# Minibinder mutants against methylated-DNA--protein-cysteine methyltransferase

Target, methylated-DNA--protein-cysteine methyltransferase: MHPIMIKSKSYPMPAALRAPYTAQHRITSPLGEILLARTADGLAGLWFEGQKDHPGGLSAPWQADDPLLLQTERELDAFWRGEPTEFSAPLDLHGTAFQRAVWQALLTIPTGHTTSYRSIAERVGTLSACRAVGAAVGRNPVSIIVPCHRVIGSSGGLTGYAGGLERKVALLRLEGVLAV

Starting binder: MTAREKRERYRYLRAVYLFMLAPIEVKGGDAEDRRLLAAFRALIEAGRFDEAEEILRRFRENMRR

Computed backbone of the complex, before any changes:
């Protein structure tokens, strides 16, 4: 170990830990508890209790009355009820340029539709990146709204989901993709 | 309860049903779990939402024990 490595200020932090969160709020949902977090610029986190890469405790203030987090909760409530609702809360997605490109591509997948990891890789400019696309999809900081549950294998396999396969199945059924 | 409120409550509880169902399908469940799940579904389809929520409470208790 050499002191020069300690001088590096560019050691990457996980995207969820790097965001300058200004407020957080915990809500209930049909799929379990959800942690919401925002920055000054928008919604930056939505995590299911117990999901992979859940940030745990954030240092941001707990503010149940934050207007953006309340808007997000209302839009999620409409989503659970199957109302024709587009999420309009502004997003502030923190990650590498590649991760953000993948997440932006996910935002184009409509409710009731799915796409493949290969199709996302083509969209972001390289088919050779399918494994990296899978990793970026799994690191999605804003579950549901950035719809990584809508990405499946080319043969229809669900493969994985940071929130657990049970939640992915439930979301796809709610959206009419999978039969009950 | 208005027709709109009934539809909204039904859709919310249907999302709960889908989340109850998935672990039973993936990991299996005993006959009691399946009975409660079927009862829950029947109650929400009949609009008997308070009774369905009671079934849900019992289902969650069983999953812990």
């Amino acid at each position: 170990m050499h002191p020069i490595m300690i001088k590096s200020k560019s050691y990457p932090m996980p995207a969820a830990l790097r965001a300058p969160y200004t407020a957080q709020h915990r809500i209930t949902s049909p799929l379990g508890e959800i942690l919401l977090a925002r920055t000054a610029d928008g919604l930056a986190g939505l995590w299911f209790e117990g999901q992979k890469d859940h940030p745990g405790g954030l240092s941001a203030p707990w503010q149940a009355d934050d207007p953006l987090l309340l808007q997000t909760e209302r839009e999620l409530d409409a989503f659970w009820r199957g109302e024709p609702t587009e999420f309009s809360a502004p997003l502030d997605l923190h990650g590498t340029a590649f991760q953000r490109a993948v997440w932006q591509a996910l935002l184009t997948i409509p409710t009731g539709h799915t796409t493949s990891y290969r199709s996302i890789a083509e969209r972001v400019g390289t088919l050779s990146a399918c494994r990296a696309v899978g990793a970026a999809v799994g690191r999605n900081p804003v579950s549901i709204i950035v719809p990584c549950h809508r990405v499946i294998g080319s043969s229809g396999g669900l493969t994985g989901y940071a929130g657990g396969l049970e939640r992915k199945v439930a979301l796809l059924r709610l959206e009419g993709v999978l039969a009950v | 309860m208005t027709a709109r409120e009934k539809r909204e409550r039904y859709r919310y509880l249907r999302a709960v049903y889908l989340f109850m169902l998935a672990p039973i399908e993936v990991k299996g469940g005993d006959a009691e779990d399946r009975r409660l799940l079927a009862a829950f579904r029947a109650l929400i389809e009949a609009g008997r939402f308070d009774e369905a929520e009671e079934i849900l409470r019992r289902f969650r208790e069983n999953m812990r024990r």

All structures and effects here come from comparing computed models, and none is measured.

## Mutant 1

Problem: In the binder's first helix, Y12 rests on target P30 and W80, and F19 on target L31 and R167. What does Y12L+F19N do?

Solution: It is predicted to destabilize the complex severely, leaving no reliable binding mode. Losing two aromatic rings probably removes much nonpolar contact, though neither mutation can be blamed individually.

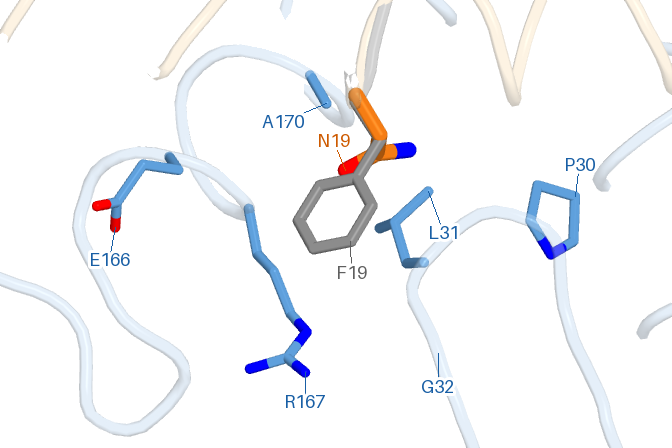
F19N overlaid on the earlier pose near L31 and R167, with the old side chain gray, the new one orange and target residues blue. In every panel, a dashed line is a polar contact in that particular model; the description keeps to bonds found in a majority of the models.

## Mutant 2

Problem: Binder E8 lies against target R81, near the like-charged E83, while binder A15 touches target P30. How does E8Y+A15K fare?

Solution: The calculation strongly disfavors it and cannot place the binder with confidence. A long, charged lysine may not fit where alanine meets the proline ring.

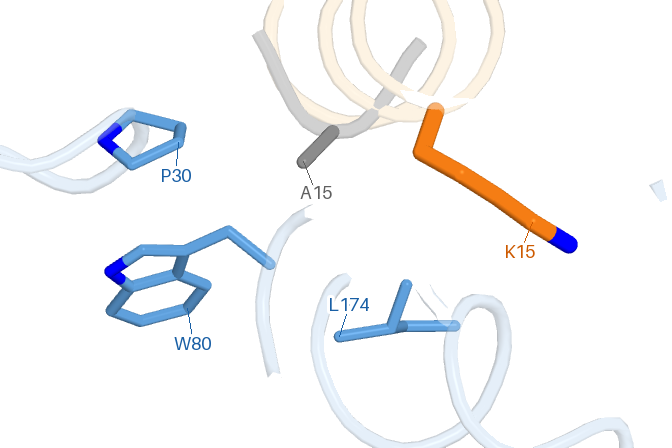
A15K with target P30, W80 and L174.

## Mutant 3

Problem: Binder L18 nestles among target A170, R173, L174 and V180. What follows from L18W?

Solution: This is computed to be very unfavorable, and the docking becomes uncertain. Tryptophan is also hydrophobic, but its rigid double ring is probably too large for this site.

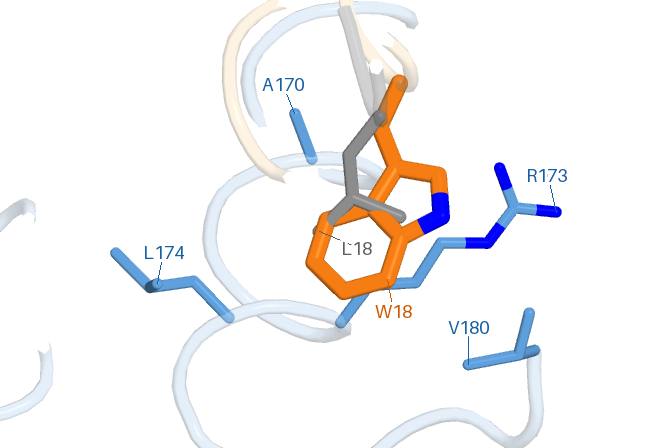
L18W among target A170, R173, L174 and V180.

## Mutant 4

Problem: Binder L21 only grazes target R173 and V180. What is the effect of L21E?

Solution: It is predicted to be harmful, with no dependable pose. Glutamate might have paired with R173, so the contacts offer no clear explanation. One possibility is repulsion from the carboxylate that ends the target chain at V180.

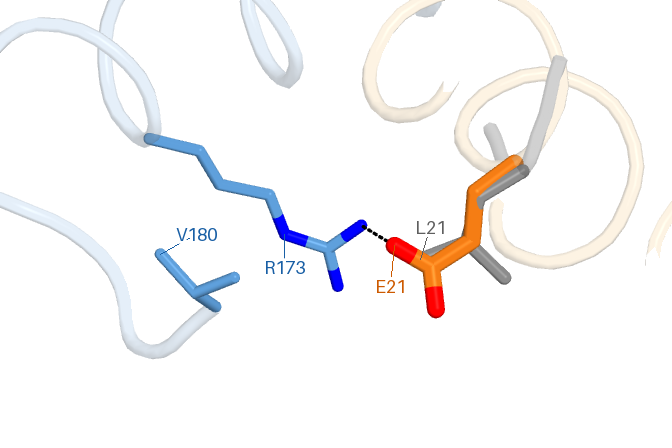
L21E beside target R173 and V180.

## Mutant 5

Problem: Binder E8 touches target R81, F19 touches target L31 and R167, and E25 forms a salt bridge with target R173. How does E8V+F19Y+E25P compare?

Solution: The combination is strongly disfavored by the calculation, and no convincing complex emerges. Proline cannot keep the salt bridge and tends to disrupt helices, making it a suspect, but the three effects are entangled.

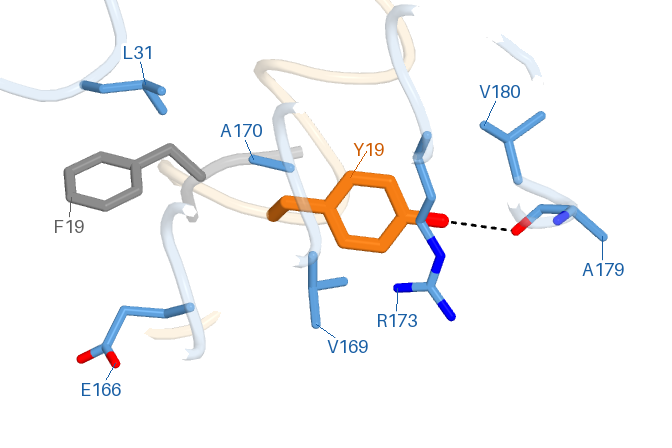
F19Y with target residues including L31, E166 and A170.

## Mutant 6

Problem: Binder A22 sits against target E166 and V169, and binder E8 against target R81. What happens with E8Y+A22R?

Solution: The pair is predicted to destabilize the complex greatly, leaving the binder's position unresolved. Arginine could complement the charge of E166, but may need more room than the target helix allows. The tyrosine may also contribute.

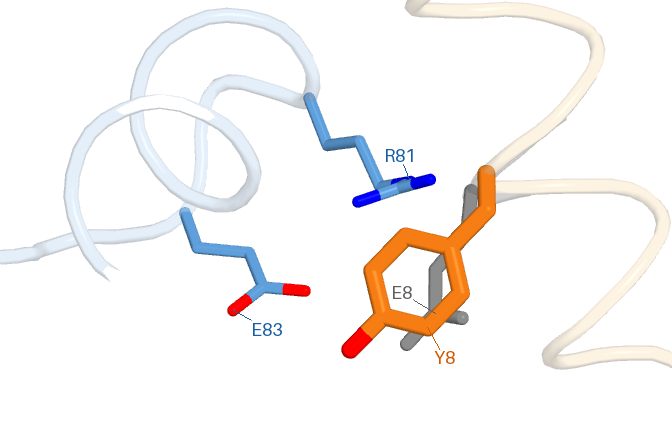
E8Y overlaid on the earlier pose near target R81 and E83.

## Mutant 7

Problem: Binder E8 lies by target R81 and E83, F19 meets target L31 and R167, and R60, in the third helix, has no lasting target contact. What does E8H+F19Y+R60Q do?

Solution: It is computed to be favorable and becomes the working design. H8 still touches R81 and hydrogen-bonds to E83, replacing a like-charge encounter. Y19 keeps the old contacts, adds E166 and hydrogen-bonds to R167, while Q60 stays off the interface. Either new bond could explain the gain. F19Y also appears in mutant 5, which suggests that its companions cause that loss.

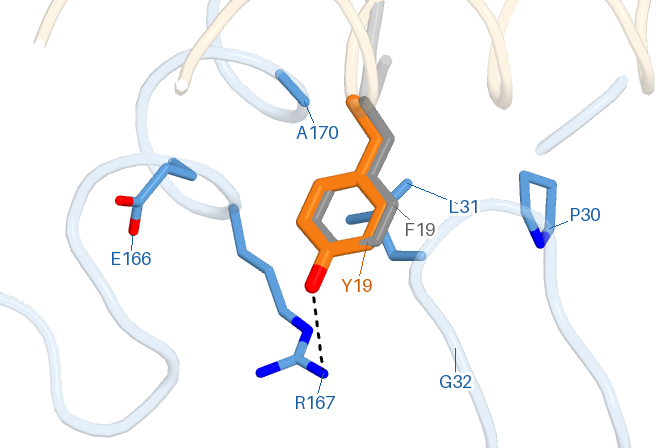
F19Y with target residues including L31, E166 and R167.

## Mutant 8

Problem: Binder Y19 now contacts target L31, E166 and R167, with A22 against target E166 and V169. What is expected of Y19W+A22Y?

Solution: The calculation strongly disfavors it and finds no trustworthy arrangement. Enlarging two residues one helical turn apart probably crowds the target, and tryptophan lacks the tyrosine hydroxyl.

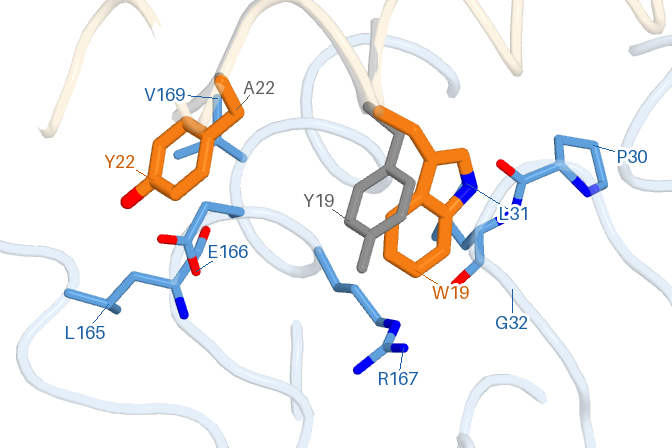
Y19W+A22Y overlaid on the earlier pose near target L31, E166, R167 and V169.

## Mutant 9

Problem: Binder R14 brushes target V180, and binder K27 forms a salt bridge with target E166. How does R14K+K27H fare?

Solution: It is predicted to be very harmful, with the binding mode left in doubt. Histidine is shorter than lysine and mostly uncharged, so it likely gives up the salt bridge. A role for R14K cannot be excluded.

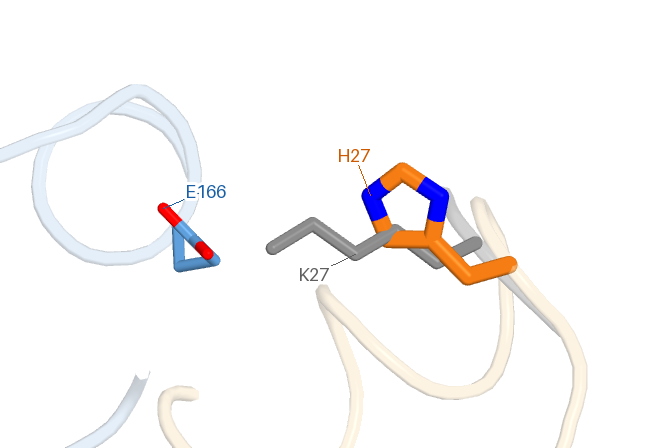
K27H beside target E166.

## Mutant 10

Problem: Binder R11 lies along target R81 and hydrogen-bonds to its backbone. Binder A15 touches target P30, and L18 sits among target A170, R173, L174 and V180. What does R11W+A15L+L18K do?

Solution: This is computed to be highly unfavorable, without a credible docked structure. Lysine brings positive charge to a largely nonpolar site beside R173, and the other two mutations add bulk. Any of these could be responsible.

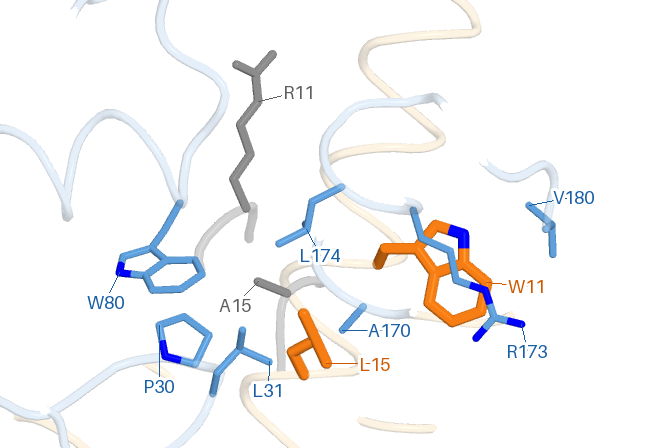
A15L and R11W with target residues including P30, W80 and L174.

## Mutant 11

Problem: In the working design, binder Y12 rests on target S29 and P30, while L21 skims target R173 and V180. What comes of Y12W+L21K?

Solution: It is predicted to be harmless but no improvement, and is not kept. W12 also reaches target T28 and W80, and binder Y19 gains target A170. K21 hydrogen-bonds to the V180 backbone but approaches the like-charged R173. Gains and costs may cancel, or all may be small.

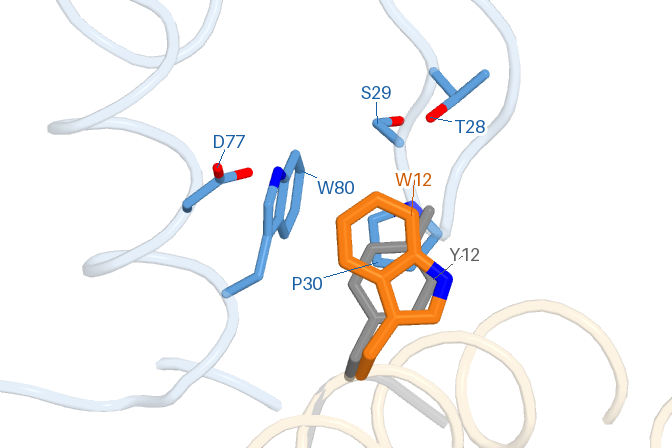
Y12W with target residues including T28, S29, P30 and W80.

## Mutant 12

Problem: Binder H8 touches target R81 and hydrogen-bonds to E83, while binder E25 pairs with target R173. What is the effect of H8Y+E25P?

Solution: It is predicted to destabilize the complex sharply, and no pose is well supported. Polar links at both ends of the interface are probably lost. Each substitution has appeared in earlier losses, but never alone.

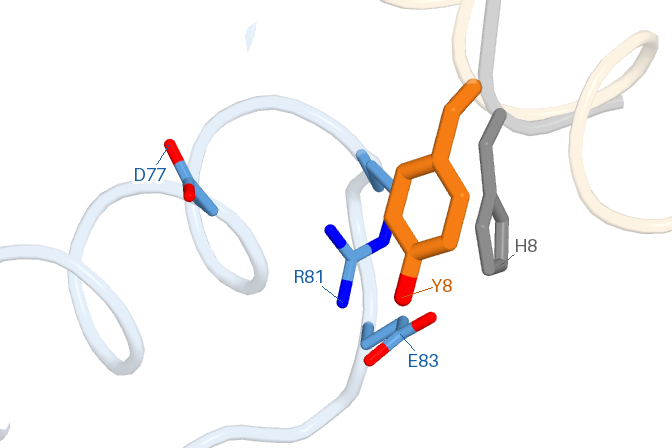
H8Y overlaid on the earlier pose near target D77, R81 and E83.

## Mutant 13

Problem: Binder L56 and E61 lie in the third helix, and neither contacts the target consistently. How does L56H+E61A compare?

Solution: It is strongly favored by the calculation and becomes the working design. Both new residues remain off the interface. Elsewhere, binder Y19 gains target A170, and binder R11 loses its hydrogen bond to the target R81 backbone. These changes do not explain so large a gain, which may arise indirectly through the binder's fold.

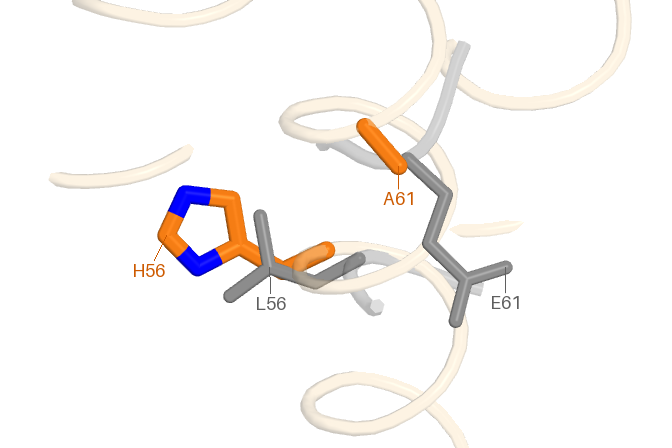
L56H+E61A, with no target residue near enough to be drawn.

## Mutant 14

Problem: Binder Y19 contacts target L31, E166, R167 and A170, with a hydrogen bond to R167. What happens with Y19D?

Solution: The mutation is computed to be very unfavorable, and the model loses confidence in the docking. Aspartate might attract R167, but it probably cannot fill the ring's space, and it brings negative charge near E166.

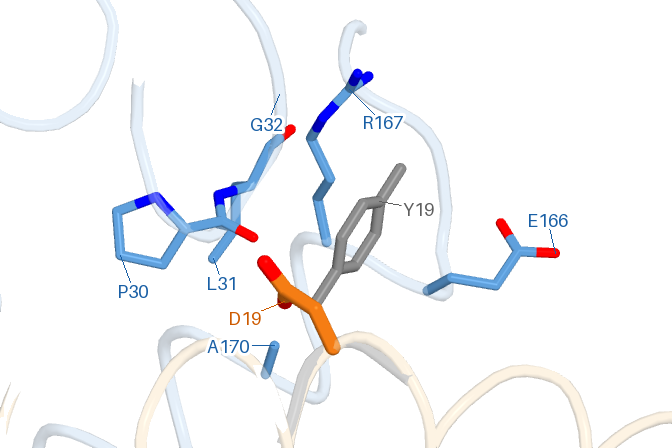
Y19D overlaid on the earlier pose near target L31, E166, R167 and A170.

## Mutant 15

Problem: Binder P23, late in the first helix, touches target E166. What does P23L do?

Solution: It is predicted to be helpful, and this mutant becomes the working design. L23 still touches E166, while binder V26 gains target L165 and binder L18 loses target A170. Replacing proline restores a backbone hydrogen-bond donor, which may let the helix settle better against the target.

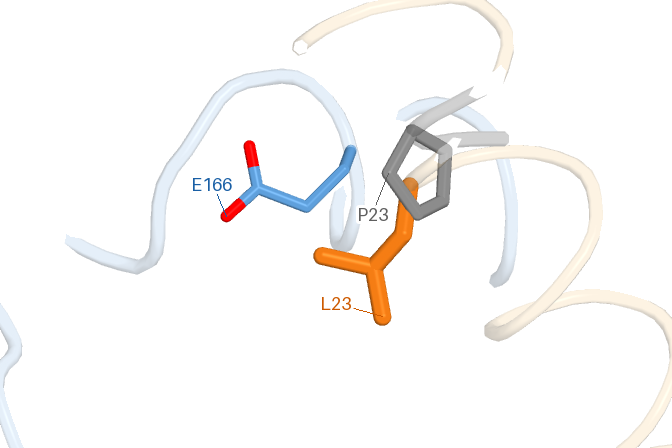
P23L beside target E166.

## Mutant 16

Problem: Binder L23 lies against target E166. What follows from L23I?

Solution: The change is computed to be about neutral, so leucine stays. I23 keeps the E166 contact. This fits the idea that removing proline matters more than the exact branching of its replacement.

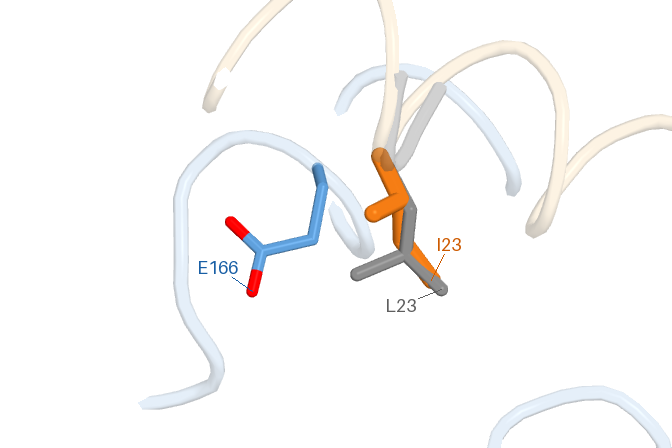
L23I beside target E166.

## Mutant 17

Problem: Binder Y19 meets target L31, E166, R167 and A170. L21 lightly touches target R173 and V180, and A22 lies on target E166 and V169. How does Y19Q+L21K+A22L fare?

Solution: It is predicted to be very harmful, yielding no reliable complex. L21K is tolerated in mutant 11, so suspicion falls on the lost ring at 19, the added bulk at 22, or both.

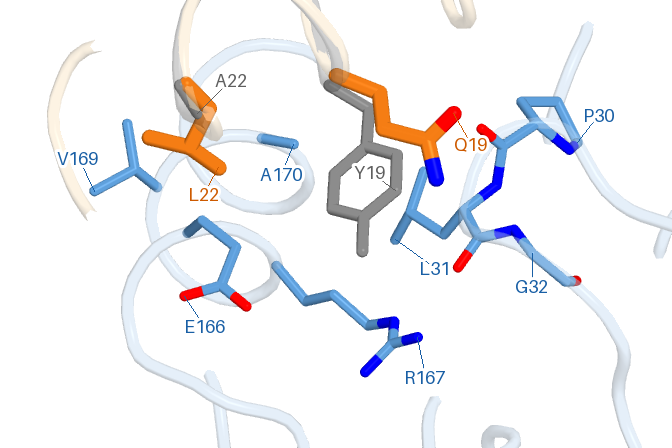
Y19Q and A22L overlaid on the earlier pose near target L31, E166, R167 and V169.

## The final design

The best design is mutant 15, carrying E8H+F19Y+P23L+L56H+R60Q+E61A. The calculation favors it strongly over the start and models its interface with confidence.

Final binder: MTAREKRHRYRYLRAVYLYMLALIEVKGGDAEDRRLLAAFRALIEAGRFDEAEEIHRRFQANMRR

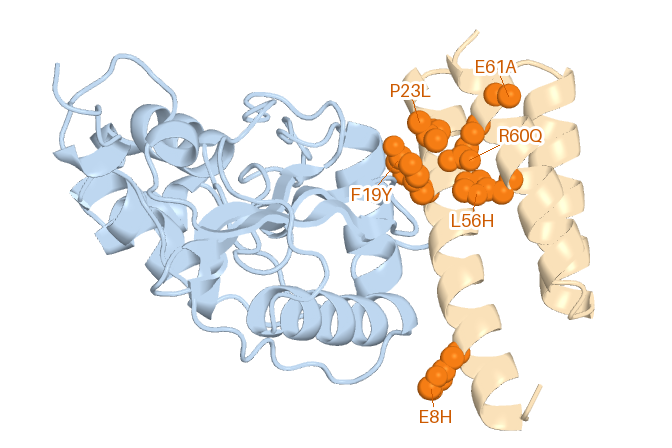
The final complex, with the target pale blue, the binder pale orange and the side chains that differ from the start as orange spheres.

## What this target wants

The predictions favor one binder helix spanning the target's P30 loop, W80 and R81, and the helix from L165 to L174. At the center, they favor tyrosine at binder 19, against target L31 and R167, and leucine at 18, against target L174 and V180. Binder Y12, A15 and V16 cover target P30. The small alanines at 15 and 22 appear worth keeping, although larger residues are tested there only in combinations.

Toward the edges, the favored design pairs binder H8 with target E83, E25 with target R173 and K27 with target E166, while binder R11 rests on target R81 and V26 on target L165. Leucine or isoleucine is preferred to proline at 23. H56 and A61 are favored together despite lying away from the target.

The predictions argue against tryptophan at 18, aspartate at 19 and glutamate at 21. On evidence from combined mutations, they also discourage losing the ring at 19, crowding 15 or 22, and giving up either salt bridge.